The target is a histidine-containing phosphotransfer protein from cotton (Gossypium), or possibly one domain of it: MYFKDSTAFLETIEEAMKTIPIDSIIVDNILHQLKGSSASVGANKVLKEVNKITRQVLGKGNLEGTKASILKLRKEYDSFKAKLEPYFQANSVAQVK

The starting design is a 91-residue minibinder: SKKEKKEAIKFLESIGFYVESKDKEDGGIEFRLDDEDRPPYSVYLNYKFEDYDEPQYYMKAEEGPALLFPSLKQLIDYLKIIFLDDEEEEQ

Folding the sequences together gives this model.
């Protein structure tokens, strides 16, 4: 389920950012998974932030910029969840792999 | 419903989707949205979905699982939320 899986992905990314040096392999793997799942449900603002963070990790951008982007990712994800999770529950929407 | 289908087509085209293919047997329609900043989306109205006996209403990004909706109305209502909310938030 998108919301359960993506909440866990986001928590994993946030936890990974507490450790220096950041394990870029773990973070990139989670970002890739979150990118796919967000695209599948049309979480466009979440996807935008995921893509931005991915570029920062690949380009070895500064840590503060990456942290700021992760905070915005959390904000956009929480907003999307608040709007759409009740809809999924009320309307029996199914995600099929 | 024919009226709902016509309204859905109008809506999809208003937000940038175009008809990519049609299923002549069941009247299913595939709409596609191409964008440089995100994976292409496809929206399927009453279209065959491989393991299901009945045509389905679903959306799918190029690489990823499909999101199936119980009805045309529910699919369109969802699209209105994810696409129109972006526009109304004043970017």
């Amino acid at each position: 389920m998108y919301f359960k899986d993506s909440t866990a992905f986001l928590e994993t990314i946030e936890e990974a950012m507490k450790t220096i040096p950041i394990d870029s392999i773990i973070v990139d793997n989670i970002l890739h998974q979150l990118k796919g799942s967000s695209a599948s449900v049309g979480a466009n603002k979440v996807l935008k932030e995921v893509n931005k963070i991915t570029r920062q990790v690949l380009g070895k951008g500064n840590l503060e910029g990456t942290k700021a982007s992760i905070l915005k990712l959390r904000k956009e994800y929480d907003s999307f969840k608040a709007k759409l999770e009740p809809y999924f529950q009320a309307n029996s929407v199914a995600q099929v792999k | 419903s024919k009226k709902e289908k016509k309204e859905a087509i109008k809506f999809l085209e208003s937000i940038g989707f175009y008809v990519e293919s049609k299923d002549k047997e069941d009247g299913g329609i595939e709409f596609r949205l191409d964008d440089e900043d995100r994976p292409p989306y496809s929206v399927y109205l009453n279209y065959k979905f491989e393991d299901y006996d009945e045509p389905q209403y679903y959306m799918k990004a190029e690489e990823g699982p499909a999101l199936l909706f119980p009805s045309l109305k529910q699919l369109i209502d969802y699209l209105k939320i994810i696409f129109l909310d972006d526009e109304e938030e004043e970017q």

The site on the target has three parts: a mostly helical stretch around A39 to K45, a helical face carrying L84, Y87, F88 and N91, and a tail that forms a short strand at A94 to V96. The binder lays one of its own strands along that tail and rests its second helix against the helical face.

Nothing here is tested in a lab: the structures and all effects on binding are a model's predictions. Each trial alters the best design so far, called the reference, and its changes carry forward only if they beat it.

## Trial 1: positions 67 and 78

The binder changes from L to Q at position 67 and Y to F at position 78. L67, on the tail-pairing strand, packs against target V41, F88, V93 and Q95. Y78, on the second helix, contacts target V41, L84, Y87 and F88 and hydrogen bonds to the V41 backbone.

Put simply, the pair is predicted to loosen the binder's grip. The model cannot place the variant reliably. A polar amide in a greasy patch or the missing hydroxyl could each be responsible.

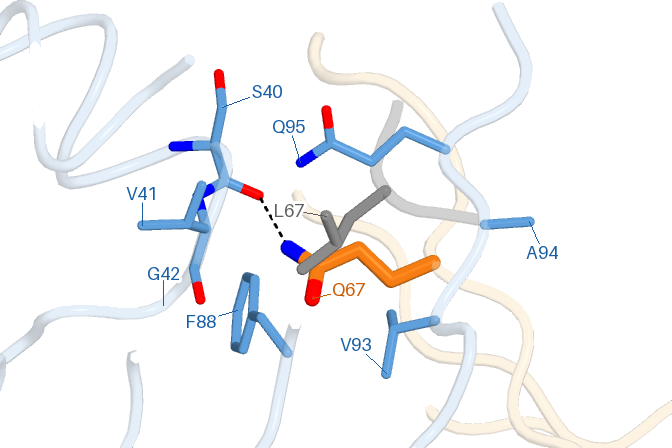
L to Q at position 67 near target V41, F88, V93 and Q95, with the old side chain gray, the new one orange and target residues blue. The close-ups each come from a single predicted structure, whose polar contacts are dashed; the discussion ignores those that don't recur across predictions.

## Trial 2: positions 78 and 89

Next come Y to K at position 78 and E to D at position 89, both on the binder's second helix. Y78 lies against the target's hydrophobic face, while E89 has no lasting contact.

Predicted affinity worsens sharply, and no dependable pose emerges. The likelier culprit is K78, which trades an aromatic ring for a charge among nonpolar neighbors, though it is not tested alone.

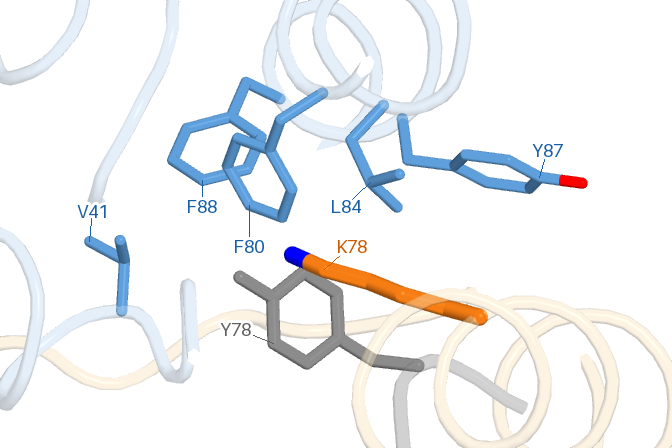
Y to K at position 78, with target V41, L84, Y87 and F88.

## Trial 3: position 82

The change is I to Q at position 82, where the binder's helix packs against target G42.

The computed outcome is a loss, and the binding pose becomes uncertain. Glycine has no side chain, so its neighbor rests directly on the backbone. A compact, nonpolar isoleucine probably covers that spot better than a flexible amide.

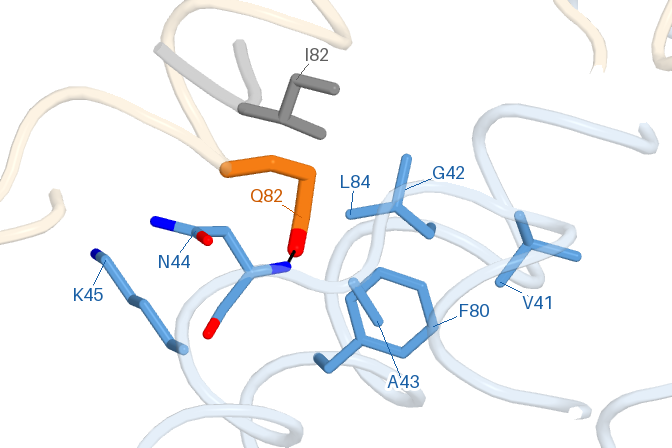
I to Q at position 82, with target V41, G42 and N44.

## Trial 4: positions 74 and 86

The binder's helix takes Q to N at position 74 and D to E at position 86. Q74 packs on and hydrogen bonds to target N91, and has a backbone hydrogen bond with target Y87. D86 only grazes target K45.

With both in place, the binder roughly matches the reference in the model. N74 keeps the packing and backbone bond but drops the bond to N91, and E86 finds no regular partner. Elsewhere, binder M59 meets target V41 while binder P70 leaves target S92. These small shifts may offset each other or matter little.

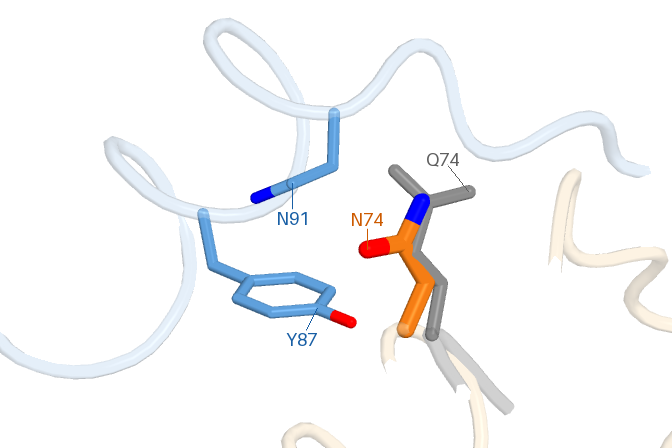
Q to N at position 74, with target Y87 and N91.

## Trial 5: position 86

This trial tries D to H at position 86, replacing the binder acid that brushes target K45.

Predicted affinity stays about where it was. H86 makes no persistent contact, which suggests that the acid contributes little in this design.

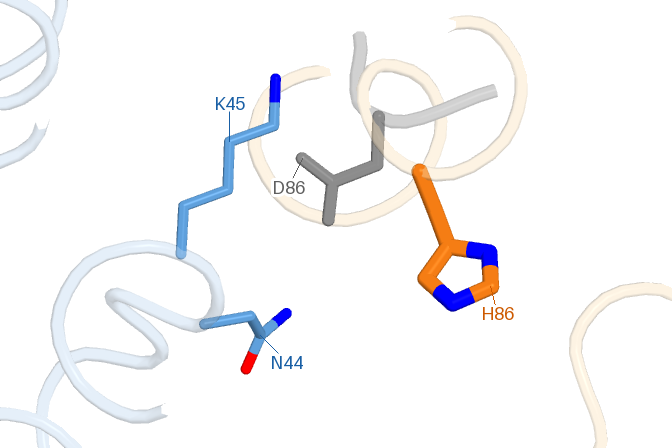
D to H at position 86, with target N44 and K45.

## Trial 6: position 74

Now Q to N at position 74 comes alone, shortening the binder side chain that reaches target N91.

The binder is predicted to stick much as before. N74 still packs on N91 and keeps the backbone bond with target Y87, while binder P70 again leaves target S92. The hydrogen bond to N91 is gone and appears dispensable.

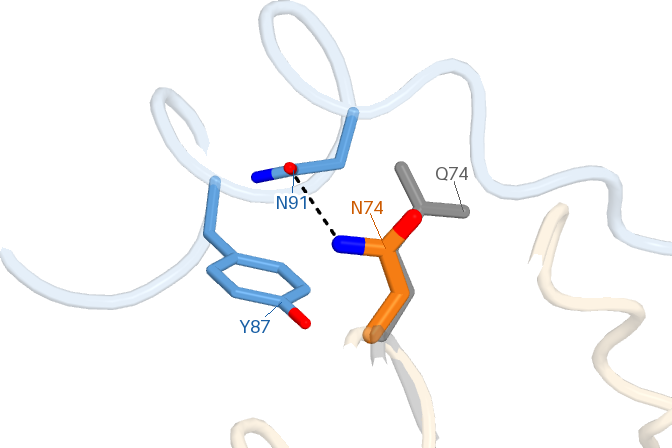
Q to N at position 74, with target Y87 and N91.

## Trial 7: positions 66 and 67

The binder's strand takes A to M at position 66 and L to F at position 67. A66 pairs backbone to backbone with target V96, and L67 sits among target V41, F88, V93 and Q95.

Modelled affinity worsens, with no trustworthy pose to inspect. Both replacements are larger and nonpolar, so crowding is a reasonable guess, but either could cause it.

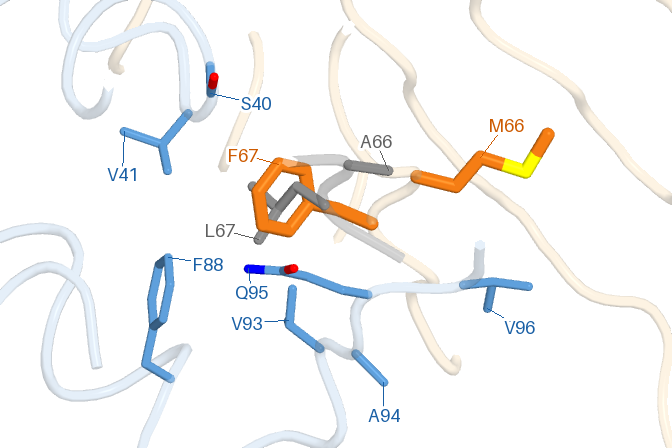
L to F at position 67 and A to M at position 66, with target V41, F88, V93 and V96.

## Trial 8: position 81

The change is I to L at position 81, where the binder's helix packs against target L84 and Y87.

The predicted result is essentially no change. L81 preserves that packing and adds a backbone hydrogen bond with target K83. The two side chains are alike in size and greasiness, and this spot seems indifferent to their branching.

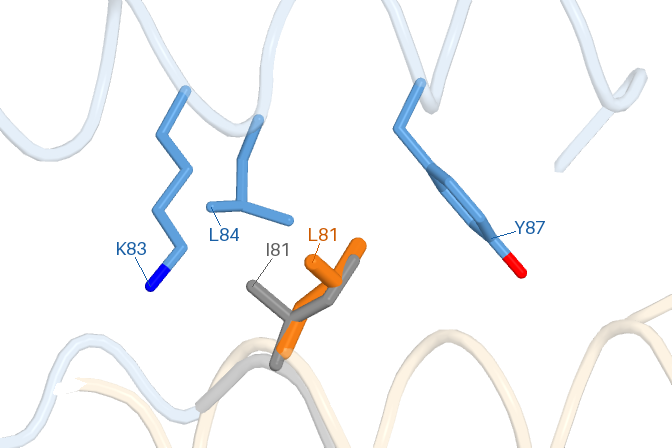
I to L at position 81, with target K83, L84 and Y87.

## Trial 9: positions 69 and 75

Here the binder takes F to I at position 69 and L to M at position 75. F69, on the strand, packs against target V93, and L75, on the helix, lightly touches target Y87.

The variant is predicted to underperform the reference, and its placement is unclear. Losing the broad ring may weaken the V93 contact, or either change may disturb the binder's own packing.

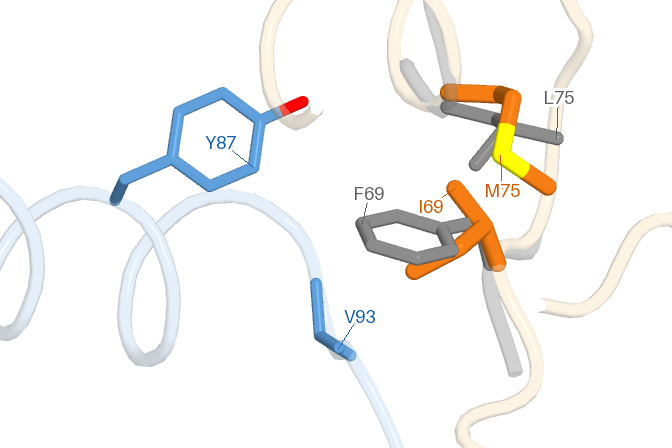
F to I at position 69 and L to M at position 75, laid onto the earlier design's pose, with target Y87 and V93.

## Trial 10: position 68

This trial makes L to N at position 68. Binder L68 pairs its backbone with target A94 and packs against target V96.

Computed affinity falls, and the model settles on no convincing pose. Asparagine is polar and less comfortable in strands than leucine, so it may undermine both the packing and the pairing.

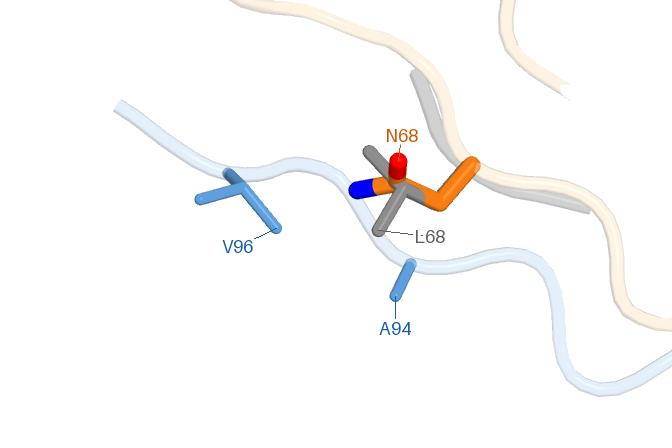
L to N at position 68, laid onto the earlier design's pose, with target A94 and V96.

## Trial 11: positions 61 and 86

The changes are A to G at position 61 and D to E at position 86. Binder A61, in a loop, packs on target A39, and D86 skims target K45.

The binder is expected to hold on about as tightly as before. G61 loses its contact, while E86 packs on and hydrogen bonds to target N44. Binder P39 and P65 also reach target L47 and V96, respectively. The gains may balance the lost methyl group, or none may count for much.

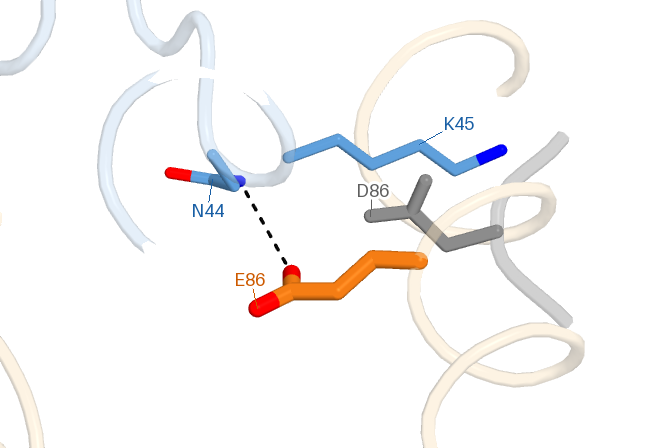
D to E at position 86, with target N44 and K45.

## Trial 12: position 74

The change is Q to I at position 74, the binder residue that bonds to target N91 and, through a backbone link, target Y87.

Predicted affinity improves, and this design becomes the reference. I74 gives up the hydrogen bond to N91 but keeps the packing there and the backbone link, and it now packs against Y87 too. Asparagine lost the same bond without benefit, so the gain probably comes from nonpolar contact with the tyrosine.

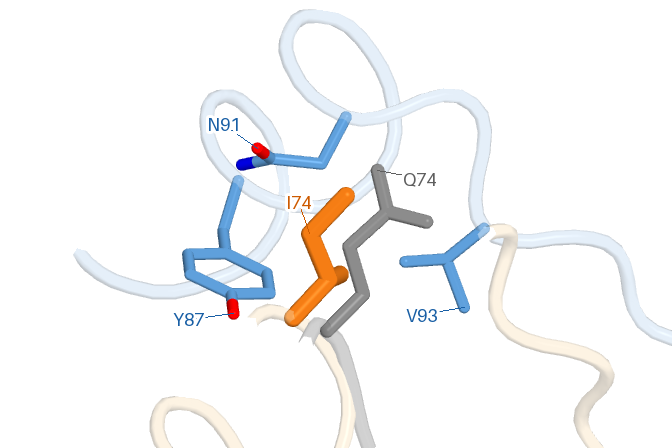
Q to I at position 74, with target Y87, N91 and V93.

## Trial 13: positions 70 and 81

The binder takes P to T at position 70 and I to W at position 81. P70, in a loop, rests on target S92, and I81 packs against target L84 and Y87.

The computed outcome is about even, so neither change is kept. T70, which has the backbone NH that proline lacks, adds a backbone bond with S92. W81 spreads over target S79, F80, K83 and L84 but leaves Y87. Binder I74 and Y78 shift toward the target's tail and lose backbone bonds with Y87, so the new contacts seem to come at the expense of old ones.

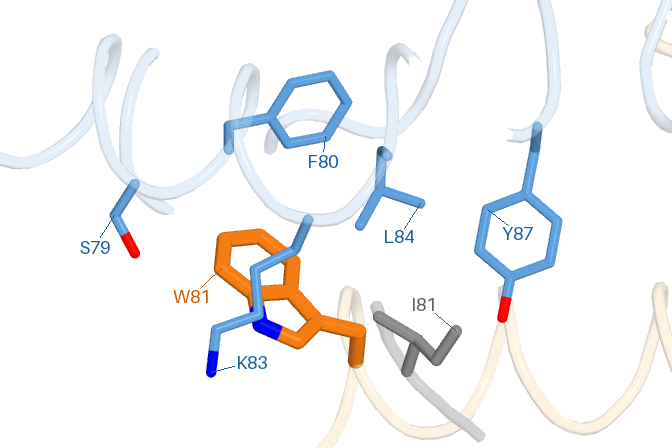
I to W at position 81, with target S79, F80, K83, L84 and Y87.

## Trial 14: positions 41 and 66

Two binder strands change, with Y to L at position 41 and A to T at position 66. Y41 packs on target G42 and hydrogen bonds to target N44 and the A39 backbone. A66 pairs with the backbone of target V96.

With both in place, the binder is predicted to far outperform the reference, and it takes over that role. L41 packs on target S40, and T66 adds side-chain contact with V96 while keeping the pairing. Binder R38 now makes the hydrogen bonds to target A39 and N44, and binder P39 reaches target K35.

The smaller leucine may make room for the arginine, and threonine's branched side chain suits strands. Neither change is tested alone, so the credit cannot be divided.

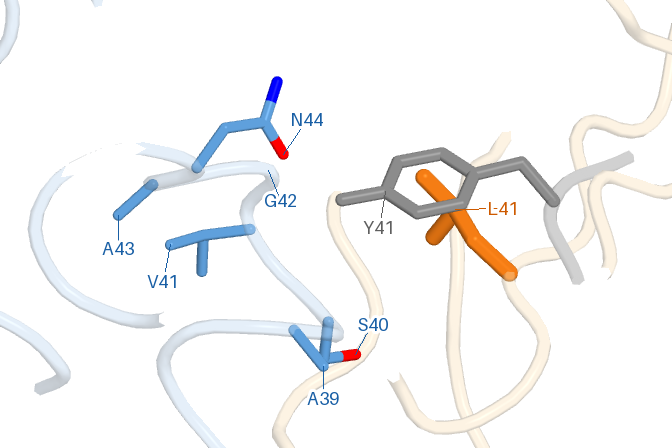
Y to L at position 41, with target A39, S40, G42 and N44.

## Trial 15: position 65

The change is P to I at position 65, in the binder loop just before the tail-pairing strand. P65 packs on target S37 and has a backbone hydrogen bond with target S40.

Predicted affinity drops. I65 packs against target V41 and Q95 instead. Binder E63 gains a backbone bond with target S40 but loses its bond to target H32, and binder L41 and A61 lose links to S40. Proline's rigidity probably holds this loop in a useful shape.

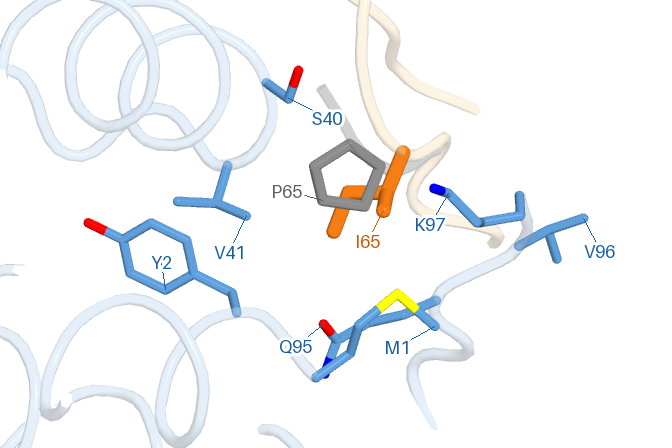
P to I at position 65, with target S40, V41 and Q95.

## Trial 16: positions 50 and 66

The binder takes E to D at position 50 and T to N at position 66. E50, in a loop, only brushes target V96, while T66 both packs on it and pairs with its backbone.

Put simply, the model expects much weaker binding. D50 has no lasting contact, and N66 keeps the pairing but loses the packing. Binder P39 leaves target K35, and binder L41 and A61 lose links to target S40. Asparagine's poorer fit to a strand is a plausible cause, though D50 may contribute.

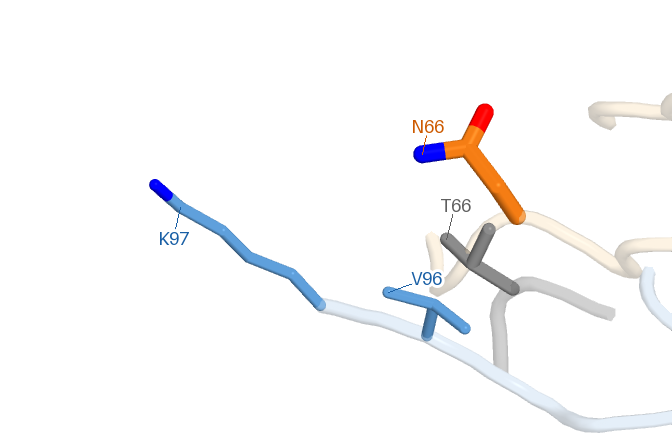
T to N at position 66, with target V96 and K97.

## Trial 17: position 38

The change is R to Y at position 38. From a binder loop, R38 hydrogen bonds to target N44 and the A39 backbone, and packs on target L47.

Modelled affinity worsens steeply. Y38 packs against N44 and L47 but makes none of those hydrogen bonds. Binder P39, L41 and A61 lose links to target K35 and S40, and a new salt bridge from binder D85 to target K45 does not compensate. Arginine's long reach and hydrogen-bond donors probably anchor this side of the interface.

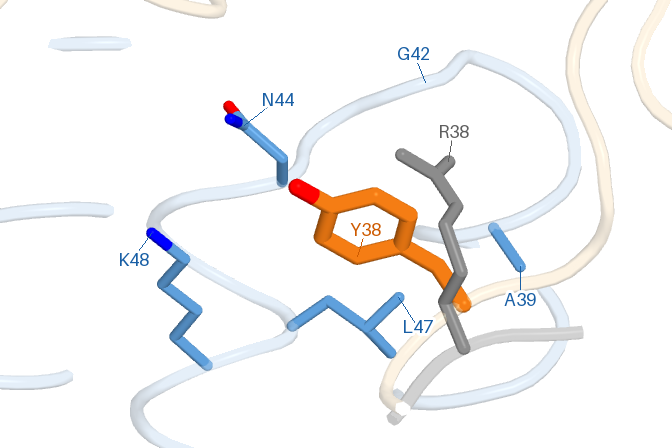
R to Y at position 38, with target A39, N44 and L47.

## The final design

The best design overall comes from trial 14: SKKEKKEAIKFLESIGFYVESKDKEDGGIEFRLDDEDRPPLSVYLNYKFEDYDEPQYYMKAEEGPTLLFPSLKILIDYLKIIFLDDEEEEQ

It carries Y to L at position 41, A to T at position 66 and Q to I at position 74. Its interface is modelled with confidence, and it is predicted to bind far better than the start.

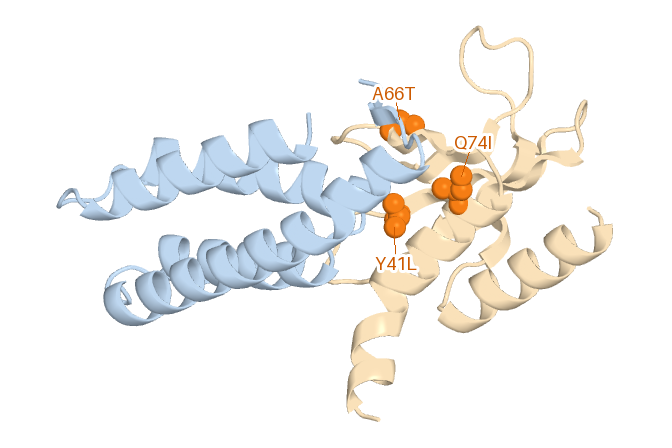
The final complex, with the target pale blue, the binder pale orange and side chains that differ from the start as orange spheres.

## What this target wants

Along the target's tail, the predictions favor a binder strand that pairs with A94 and V96 and packs against them, with T at 66 and L at 68. Asparagine is best avoided at 68 and probably at 66. Binder L67 and F69 also look worth keeping, though both were changed only in pairs.

Against the target's helical face and G42, the predictions favor nonpolar or aromatic binder residues: I at 74, Y at 78, I or L at 81 and I at 82. Avoid glutamine at 82, and probably a charge at 78.

Around target A39, S40 and N44, they favor arginine's hydrogen bonds from binder position 38, leucine at 41 as tested alongside T66, and a rigid proline at 65. Extra contacts at the rim, such as those from binder position 86, bring no clear predicted gain, so preserving the strand pairing, the hydrophobic packing and the arginine's bonds comes first.